# Mutating a nanobody against a nuclear transport factor 2 family protein

The target was a nuclear transport factor 2 family protein from a Chitinophagaceae bacterium.

Target sequence: MNKSIAEFDAIRKTVDKYGEGISKGDIALLRSAFHPKAMMYGCHGESITMVEIEGLFSYVSAQESPLTTGEKHRYQITKMDLQGQVASVEVLQENCFGVHYVNYFQLLKIEGQWLIVSKAYDAVMTKESVQVTAQESKQVLAG

Starting nanobody, numbered sequentially along the chain: EVQLVESGGGLVQAGGSLRLSCVASGIITGFNFLAWYRQPPGNERDWVATIQGERLNYADSVKGRFTVSRDNAKNTLYLQMNSLEPEDTATYYCWDFNRDIWGQGTLVTVSS

Here is the predicted structure of the unmutated complex.
Amino acid sequence: MNKSIAEFDAIRKTVDKYGEGISKGDIALLRSAFHPKAMMYGCHGESITMVEIEGLFSYVSAQESPLTTGEKHRYQITKMDLQGQVASVEVLQENCFGVHYVNYFQLLKIEGQWLIVSKAYDAVMTKESVQVTAQESKQVLAG
Amino acid sequence: EVQLVESGGGLVQAGGSLRLSCVASGIITGFNFLAWYRQPPGNERDWVATIQGERLNYADSVKGRFTVSRDNAKNTLYLQMNSLEPEDTATYYCWDFNRDIWGQGTLVTVSS
């Protein structure tokens, strides 16, 4: 009753608004995936982000979209858990403006719609990302 | 508390150049998403340029004329503005997305 194919499909559609919104630079689509009070939290090594979700929309709108640049942005749901009106989703994301992420979304069903209320993420470390971070951290810390 | 301080604004004739600086009082890294915005008199704040790691982006209106760069040793973000036009007149702000902080702005006035 609480878990059904239709509910999993509806949650997947919300996540697709996130992924396709970023790929197309479609801020209206991207915004439609989230509750207005949603928060975003994340880490890139020592860099911490803790902002209202409007920060995500500003971040995306301040860049040329993958559709325009040809960047191969893609994403995959790797875990989805649903209980009543609450869901938790794990999303792997590649080439999001040059960065790879693991996202942990929490969703609520509000007035019949699944909306993301929390986005927590960590950068997926690559050889190039690790090298750049270490060099910049060493320079800043030494300075 | 990290603060951002812009400088380098002033009065310049059309066709001229200016370099703006944004100095952070704390550590910034290549993972920090840093941006320049500008607010023309009586208008909304508009995006100008961004830098994160080696990734640079520019608004269409400034491509080919403006260059954003960073000096990690000085915790400083730069905006080199060439071929300035009267429409570039604005208060220029820097923004650190990760901390959600803004500088106080520096005024650029381009006369015809």

All structures and binding effects here were computed, and only experiments could confirm them.

## p.Asp100Asn

The p.Asp100Asn mutant underperformed the starting nanobody in silico. Asp100, in CDR3, had rested against target Val51. The amide kept its size and removed its charge, but the mutant could not be placed reliably, leaving the loss unexplained.

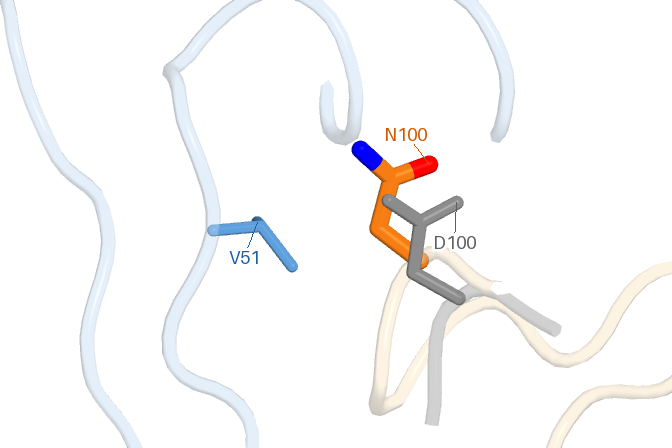
The p.Asp100Asn mutation beside target Val51, with the old side chain gray, the new one orange and the target blue. Here and below, any dashes link polar atoms that lie close in one sampled model; the text goes by what most predictions agree on, which may be fewer bonds.

## p.Phe33Tyr and p.Gln52His

Together, p.Phe33Tyr and p.Gln52His reduced predicted binding. In the parent sequence, CDR1 Phe33 lay against target Tyr59, Ala62 and Gln63, while CDR2 Gln52 hydrogen-bonded to the same tyrosine. No dependable pose emerged, though an added hydroxyl and a rigid imidazole may have suited this shared patch poorly.

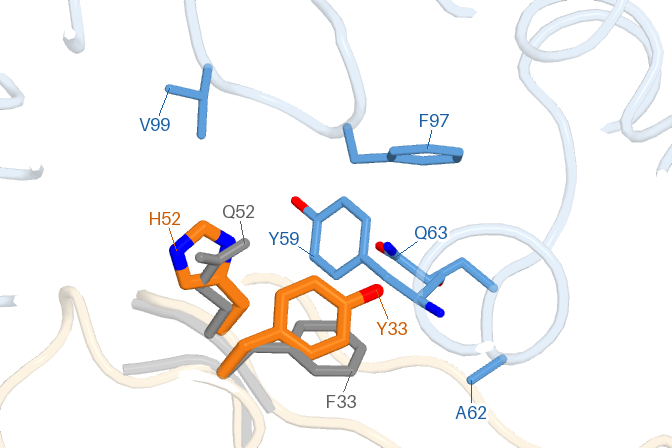
The p.Phe33Tyr and p.Gln52His mutations overlaid on the parent pose, near target Tyr59, Ala62 and Gln63.

## p.Phe31Tyr, p.Arg55Glu and p.Tyr58Ser

The modelled interaction got weaker with p.Phe31Tyr, p.Arg55Glu and p.Tyr58Ser. Binder Phe31 had touched target His44 and Thr133, whereas binder Tyr58 had no steady partner. CDR2 Arg55 had formed a salt bridge with target Glu71 and leaned on target Phe97. Charge reversal was therefore a plausible cause, although the new geometry was uncertain.

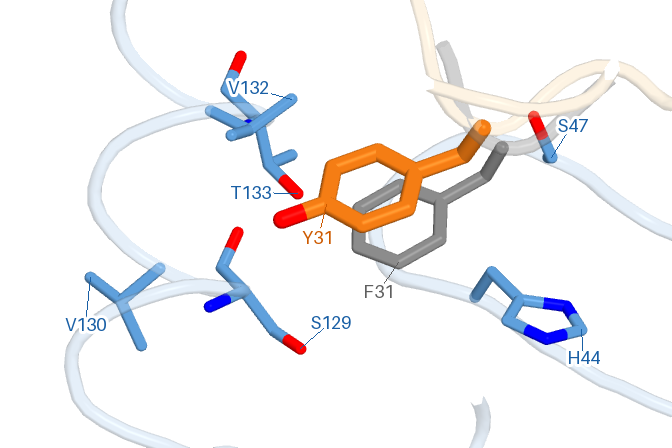
The p.Phe31Tyr mutation overlaid on the parent pose, near target His44 and Thr133.

## p.Gln52Phe and p.Arg55Lys

Combining p.Gln52Phe with p.Arg55Lys was predicted to diminish binding. Phenylalanine could not reproduce the glutamine's hydrogen bond to target Tyr59, and lysine offered target Glu71 a positive charge without arginine's broad guanidinium group. Without a reliable pose, either explanation remained possible.

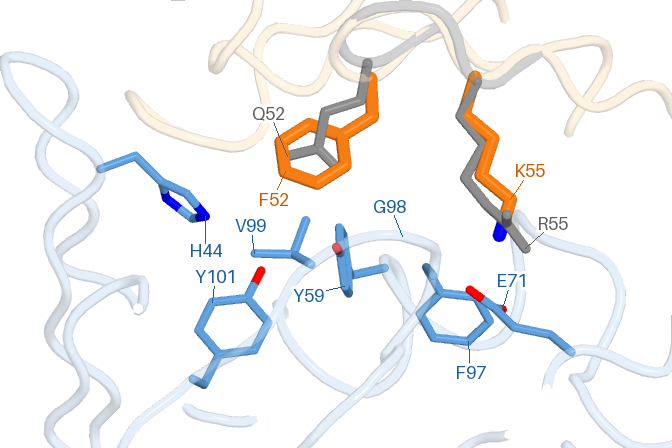
The p.Gln52Phe and p.Arg55Lys mutations overlaid on the parent pose, with target Tyr59, Glu71 and Phe97.

## p.Ile28Trp, p.Asn57Gln and p.Phe97Ile

The mutant carrying p.Ile28Trp, p.Asn57Gln and p.Phe97Ile underperformed in silico. Binder Ile28 had made no consistent contact, and Asn57 had touched target Gln63. CDR3 Phe97 had covered target Met40, Thr49, Gly55 and Tyr59, where strands met a helix. Isoleucine may have underfilled that space, but the complex was too uncertain to tell.

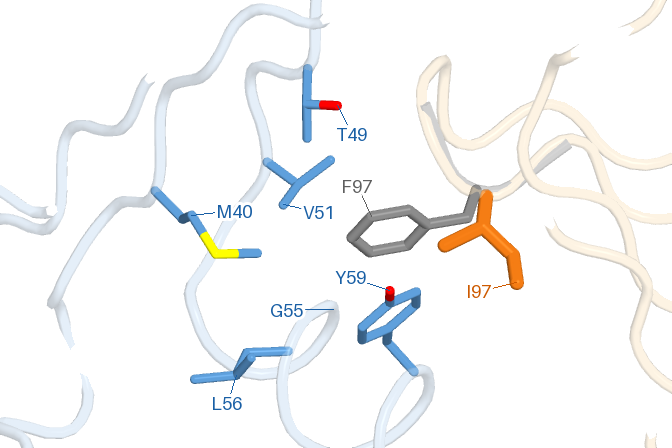
The p.Phe97Ile mutation overlaid on the parent pose, among target Met40, Thr49, Gly55 and Tyr59.

## p.Thr50Ser, p.Asn98His and p.Asp100Asn

Predicted binding was improved by p.Thr50Ser, p.Asn98His and p.Asp100Asn, and this mutant became the parent sequence. In CDR2, Ser50 gave up threonine's packing against target Ala62 but kept the hydrogen bond to its backbone. In CDR3, Asn100 still touched target Val51, while His98 preserved a hydrogen bond to target Thr49 and added packing against His44 and Ser47.

The imidazole's larger surface was an attractive explanation, although it was never tested alone. Since p.Asp100Asn had underperformed by itself, the gain probably depended on one or both of its companions.

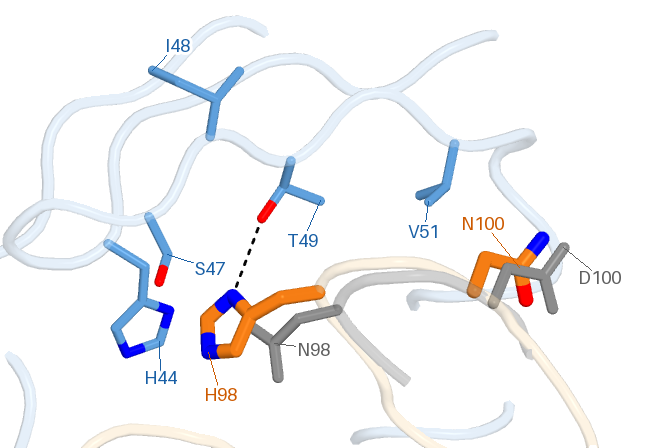
The p.Asn98His and p.Asp100Asn mutations with target His44, Ser47, Thr49 and Val51.

## p.Ser50Phe and p.His98Ser

With p.Ser50Phe and p.His98Ser, the modelled interaction got much weaker than that of the new parent sequence. No trustworthy pose was found. Phenylalanine lacked a hydroxyl for the backbone of target Ala62, and serine was probably too short to span target His44, Ser47 and Thr49.

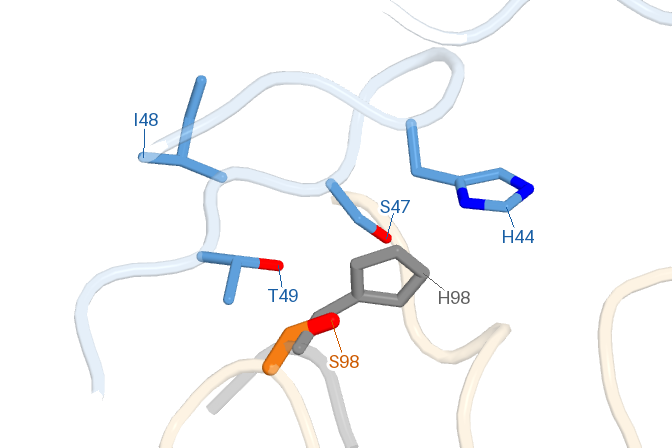
The p.His98Ser mutation beside target His44, Ser47 and Thr49.

## p.Phe31Val, p.Ser50Asn and p.Arg55Ser

Predicted binding was sharply reduced by p.Phe31Val, p.Ser50Asn and p.Arg55Ser. In this parent sequence, Phe31 touched target Met125, Ser50 bonded to target Ala62, and Arg55 paired with target Glu71. A short, neutral serine could not sustain that salt bridge, but the unresolved pose left each mutation's share unknown.

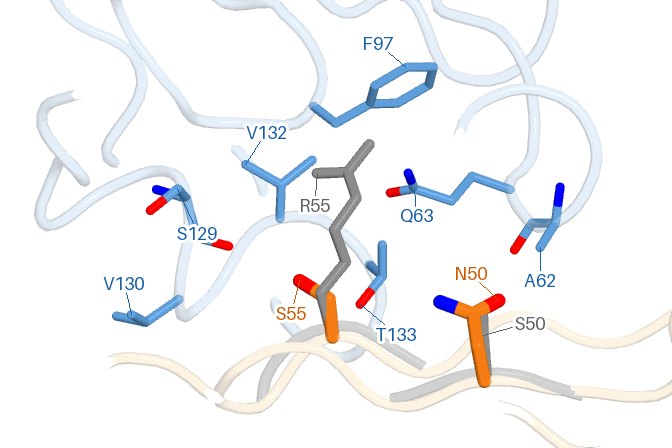
The p.Ser50Asn and p.Arg55Ser mutations overlaid on the parent pose, with target Ala62, Gln63 and Phe97.

## p.Gln52Met and p.Asn57Gln

The pair p.Gln52Met and p.Asn57Gln left predicted binding essentially unchanged and was not kept. Binder Gln52, which now hydrogen-bonded to target His44, gave way to a methionine resting on target Met125. Gln57 retained asparagine's contacts with target Gln63 and the Glu64 backbone, adding a hydrogen bond to Gln63.

Framework Trp47 gained a bond to the backbone of target Ala62, but binder Asp60 came close to the similarly charged target Glu64. These gains and costs may have cancelled.

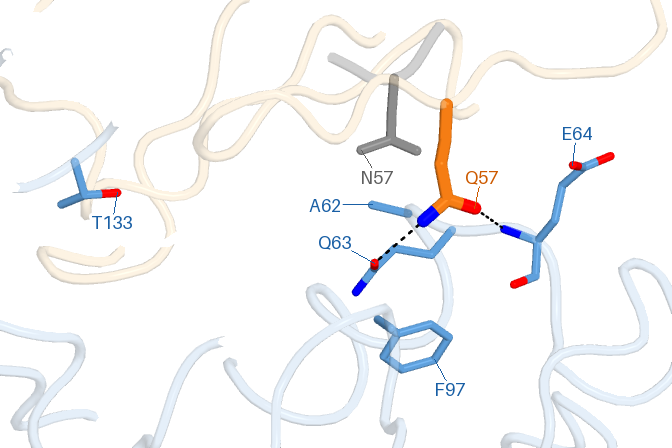
The p.Asn57Gln mutation near target Ala62, Gln63 and Glu64.

## p.Ser50Arg, p.Arg55Tyr and p.Asn57His

The CDR2 mutant with p.Ser50Arg, p.Arg55Tyr and p.Asn57His greatly underperformed in silico. The original residues had bonded to target Glu71 and the backbones of Ala62 and Glu64. Crowding at positions 50 and 57, or the lost charge at 55, could have disrupted this polar network, although no convincing pose showed how.

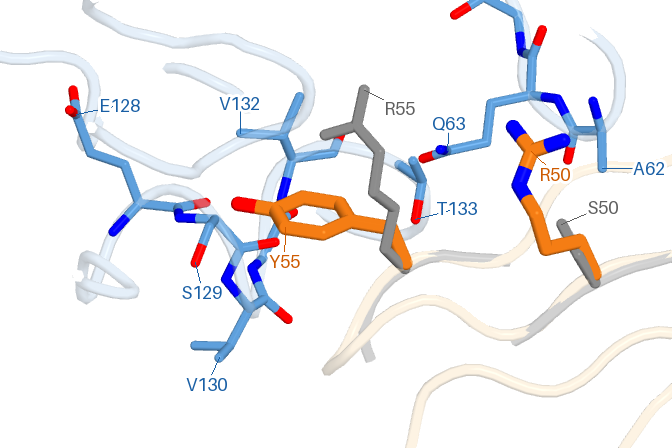
The p.Ser50Arg and p.Arg55Tyr mutations overlaid on the parent pose, with target Ala62 to Glu64 and Glu128 to Thr133.

## p.Ser50Thr, p.Gln52Ser and p.His98Asn

Introducing p.Ser50Thr, p.Gln52Ser and p.His98Asn was predicted to diminish binding severely. Two mutations restored starting residues while leaving Asn100 in place. Both Gln52 and His98 had contacted target His44, so shrinking them together may have loosened that region; the new contacts could not be assigned.

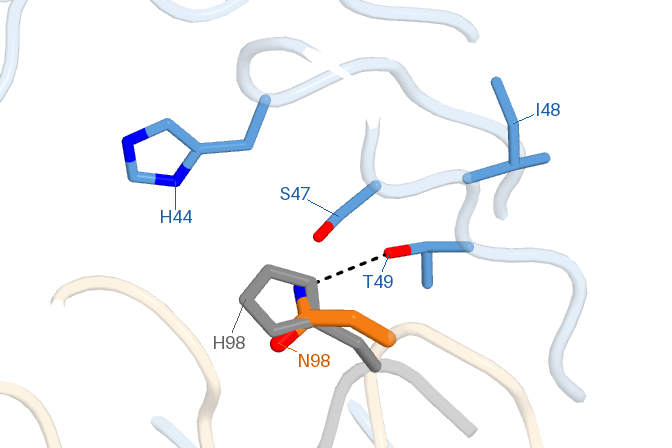
The p.His98Asn mutation beside target His44, Ser47 and Thr49.

## p.Phe33Leu and p.Glu54Gly

The modelled interaction weakened with p.Phe33Leu and p.Glu54Gly. Leu33 still met target Tyr59 and Gln63 but no longer reached Ala62. The Gly54 backbone hydrogen-bonded to target Thr133, which glutamate had only grazed.

Binder Ser50 and Gln52 gained packing against target Ala62 and Tyr59 respectively, while Asn100 lost target Val51. The new contacts apparently did not offset the lost packing or glycine's added flexibility.

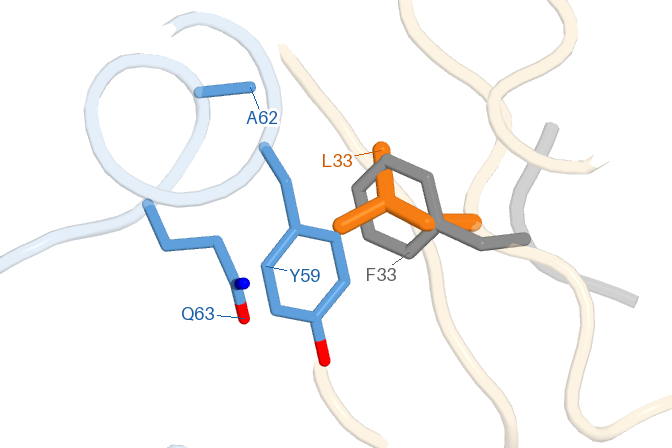
The p.Phe33Leu mutation with target Tyr59, Ala62 and Gln63.

## p.Gln52Ile and p.Asn57Tyr

Predicted binding was greatly reduced with p.Gln52Ile and p.Asn57Tyr. The two amides had hydrogen-bonded to target His44 and the Glu64 backbone. Because methionine had been tolerated at 52, isoleucine's branching or tyrosine's bulk seemed likelier causes than the lost His44 bond, though the mutant's placement was uncertain.

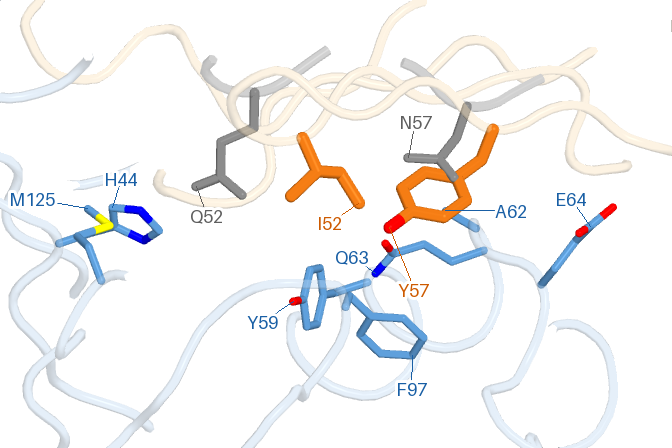
The p.Gln52Ile and p.Asn57Tyr mutations near target His44, Tyr59, Gln63 and Glu64.

## p.Glu54Arg, p.Arg55Lys and p.His98Phe

The combination of p.Glu54Arg, p.Arg55Lys and p.His98Phe underperformed by a wide margin in silico. Binder Glu54 had only brushed target Thr133. Lysine may have fitted target Glu71 and Phe97 less well than arginine, and phenylalanine could not replace histidine's hydrogen bond to target Thr49. No reliable structure separated these effects.

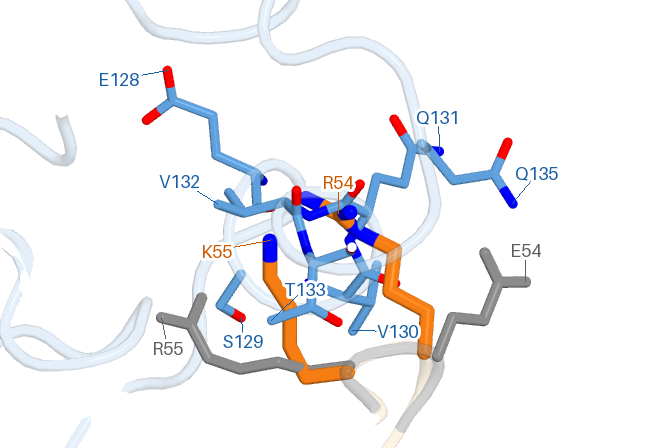
The p.Glu54Arg and p.Arg55Lys mutations overlaid on the parent pose, near target Glu128 to Thr133.

## p.Phe33Tyr, p.Gln52His and p.Arg55Lys

The modelled interaction became far weaker with p.Phe33Tyr, p.Gln52His and p.Arg55Lys. Although fairly conservative, they altered the partners of target Tyr59, His44 and Glu71 at once, and no credible pose resulted. The first two had already underperformed as a pair, so lysine need not have been the only liability.

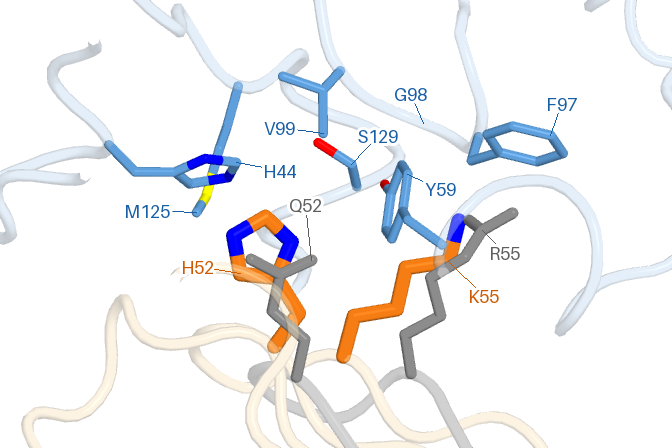
The p.Gln52His and p.Arg55Lys mutations with target His44, Tyr59 and Phe97.

## p.Phe33Met and p.Asn57Trp

Pairing p.Phe33Met with p.Asn57Trp was predicted to diminish binding. A flexible chain replaced the ring against target Tyr59, Ala62 and Gln63, and a large indole replaced the amide bonded to the backbone of target Glu64. Either could have spoiled the fit, but the binding geometry remained unsettled.

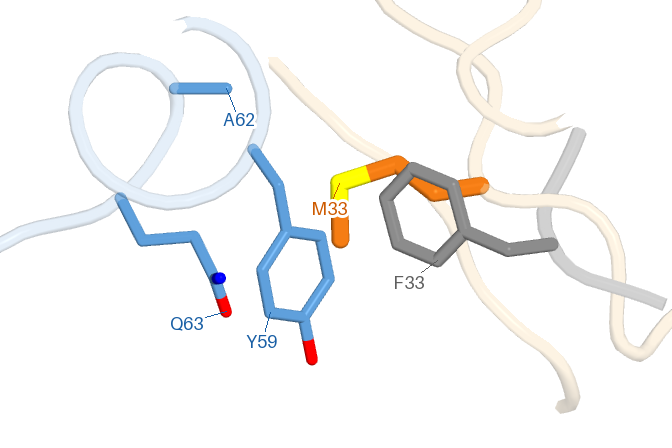
The p.Phe33Met mutation beside target Tyr59, Ala62 and Gln63.

## p.Gln52Met and p.Gly53Ser

The mutant with p.Gln52Met and p.Gly53Ser far outperformed the parent sequence in silico and replaced it. Met52 exchanged the hydrogen bond to target His44 for packing against Tyr59 and Gln63. Ser53 just grazed target Thr133, where glycine had had no steady contact.

The surrounding interface also shifted. Binder Phe33 gained target His44 while leaving Ala62 and Gln63, and binder Phe31 left target Met125. Framework Tyr37 now hydrogen-bonded to target Ser61 and touched Ala62.

Met52 had made little difference alongside Gln57, when it lay against target Met125. Serine may have restricted the loop and redirected the methionine, but neither mutation was tested alone.

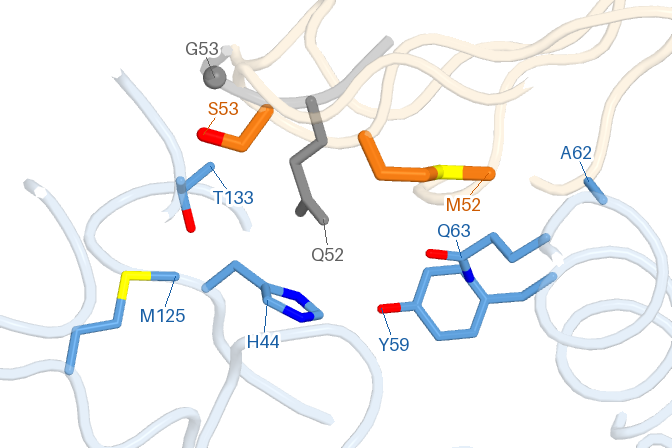
The p.Gln52Met and p.Gly53Ser mutations with target His44, Tyr59, Gln63 and Thr133.

## p.Phe97Tyr

On its own, p.Phe97Tyr was predicted to boost binding, and it was kept. The CDR3 ring retained its packing against target Met40, His44, Thr49 and Tyr59 and gained a hydrogen bond to target Tyr121. The added hydroxyl most likely accounted for the gain by reaching a polar partner without sacrificing aromatic contact.

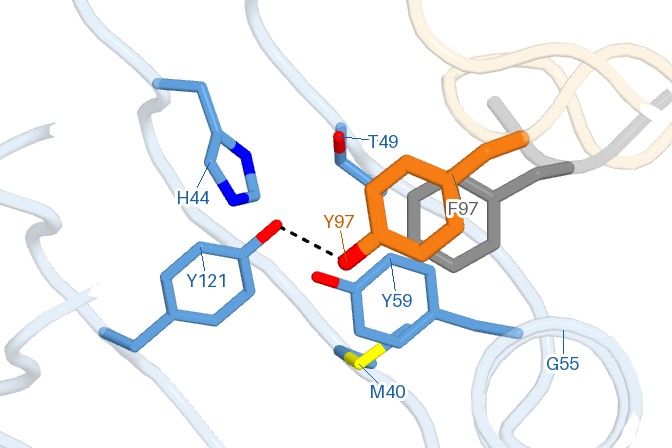
The p.Phe97Tyr mutation among target Met40, His44, Thr49, Tyr59 and Tyr121.

## The resulting nanobody and the target's preferences

The best design carried p.Thr50Ser, p.Gln52Met, p.Gly53Ser, p.Phe97Tyr, p.Asn98His and p.Asp100Asn. It far outperformed the starting nanobody in silico, with a confidently modelled interface.

Final sequence: EVQLVESGGGLVQAGGSLRLSCVASGIITGFNFLAWYRQPPGNERDWVASIMSERLNYADSVKGRFTVSRDNAKNTLYLQMNSLEPEDTATYYCWDYHRNIWGQGTLVTVSS

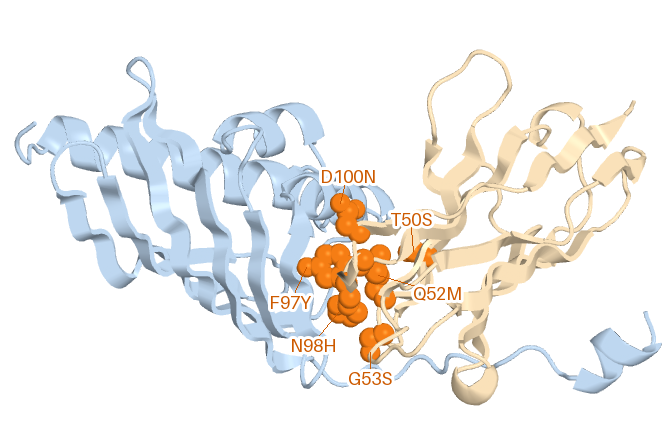
The final complex, with the target pale blue, the binder pale orange and the side chains that differ from the start as orange spheres.

The predictions favored aromatic and hydrophobic packing around target Tyr59, supplied by binder Phe33, Met52, Trp95 and Tyr97, with Ser53 accompanying the methionine. In CDR3 they favored rings that could also hydrogen-bond: Tyr97 to target Tyr121 and His98 to target Thr49. Nearby, Asn100 rested on target Val51 and Gly55.

Along the target helix and following loop, the preferred binder had framework Tyr37 and Trp47, a small hydroxyl side chain at 50 and an amide at 57. Positive charges at binder Arg55 and Lys63 paired with target Glu71 and Glu64, although binder Asp60 remained near the latter.

The predictions disfavored mutants that replaced Phe33 or Arg55, put bulk at 50 or rings at 52 or 57, removed the aromatic ring at 97, or gave up His98. Those mutations all came in combinations, so the case against any one was less direct than the case for tyrosine at binder position 97.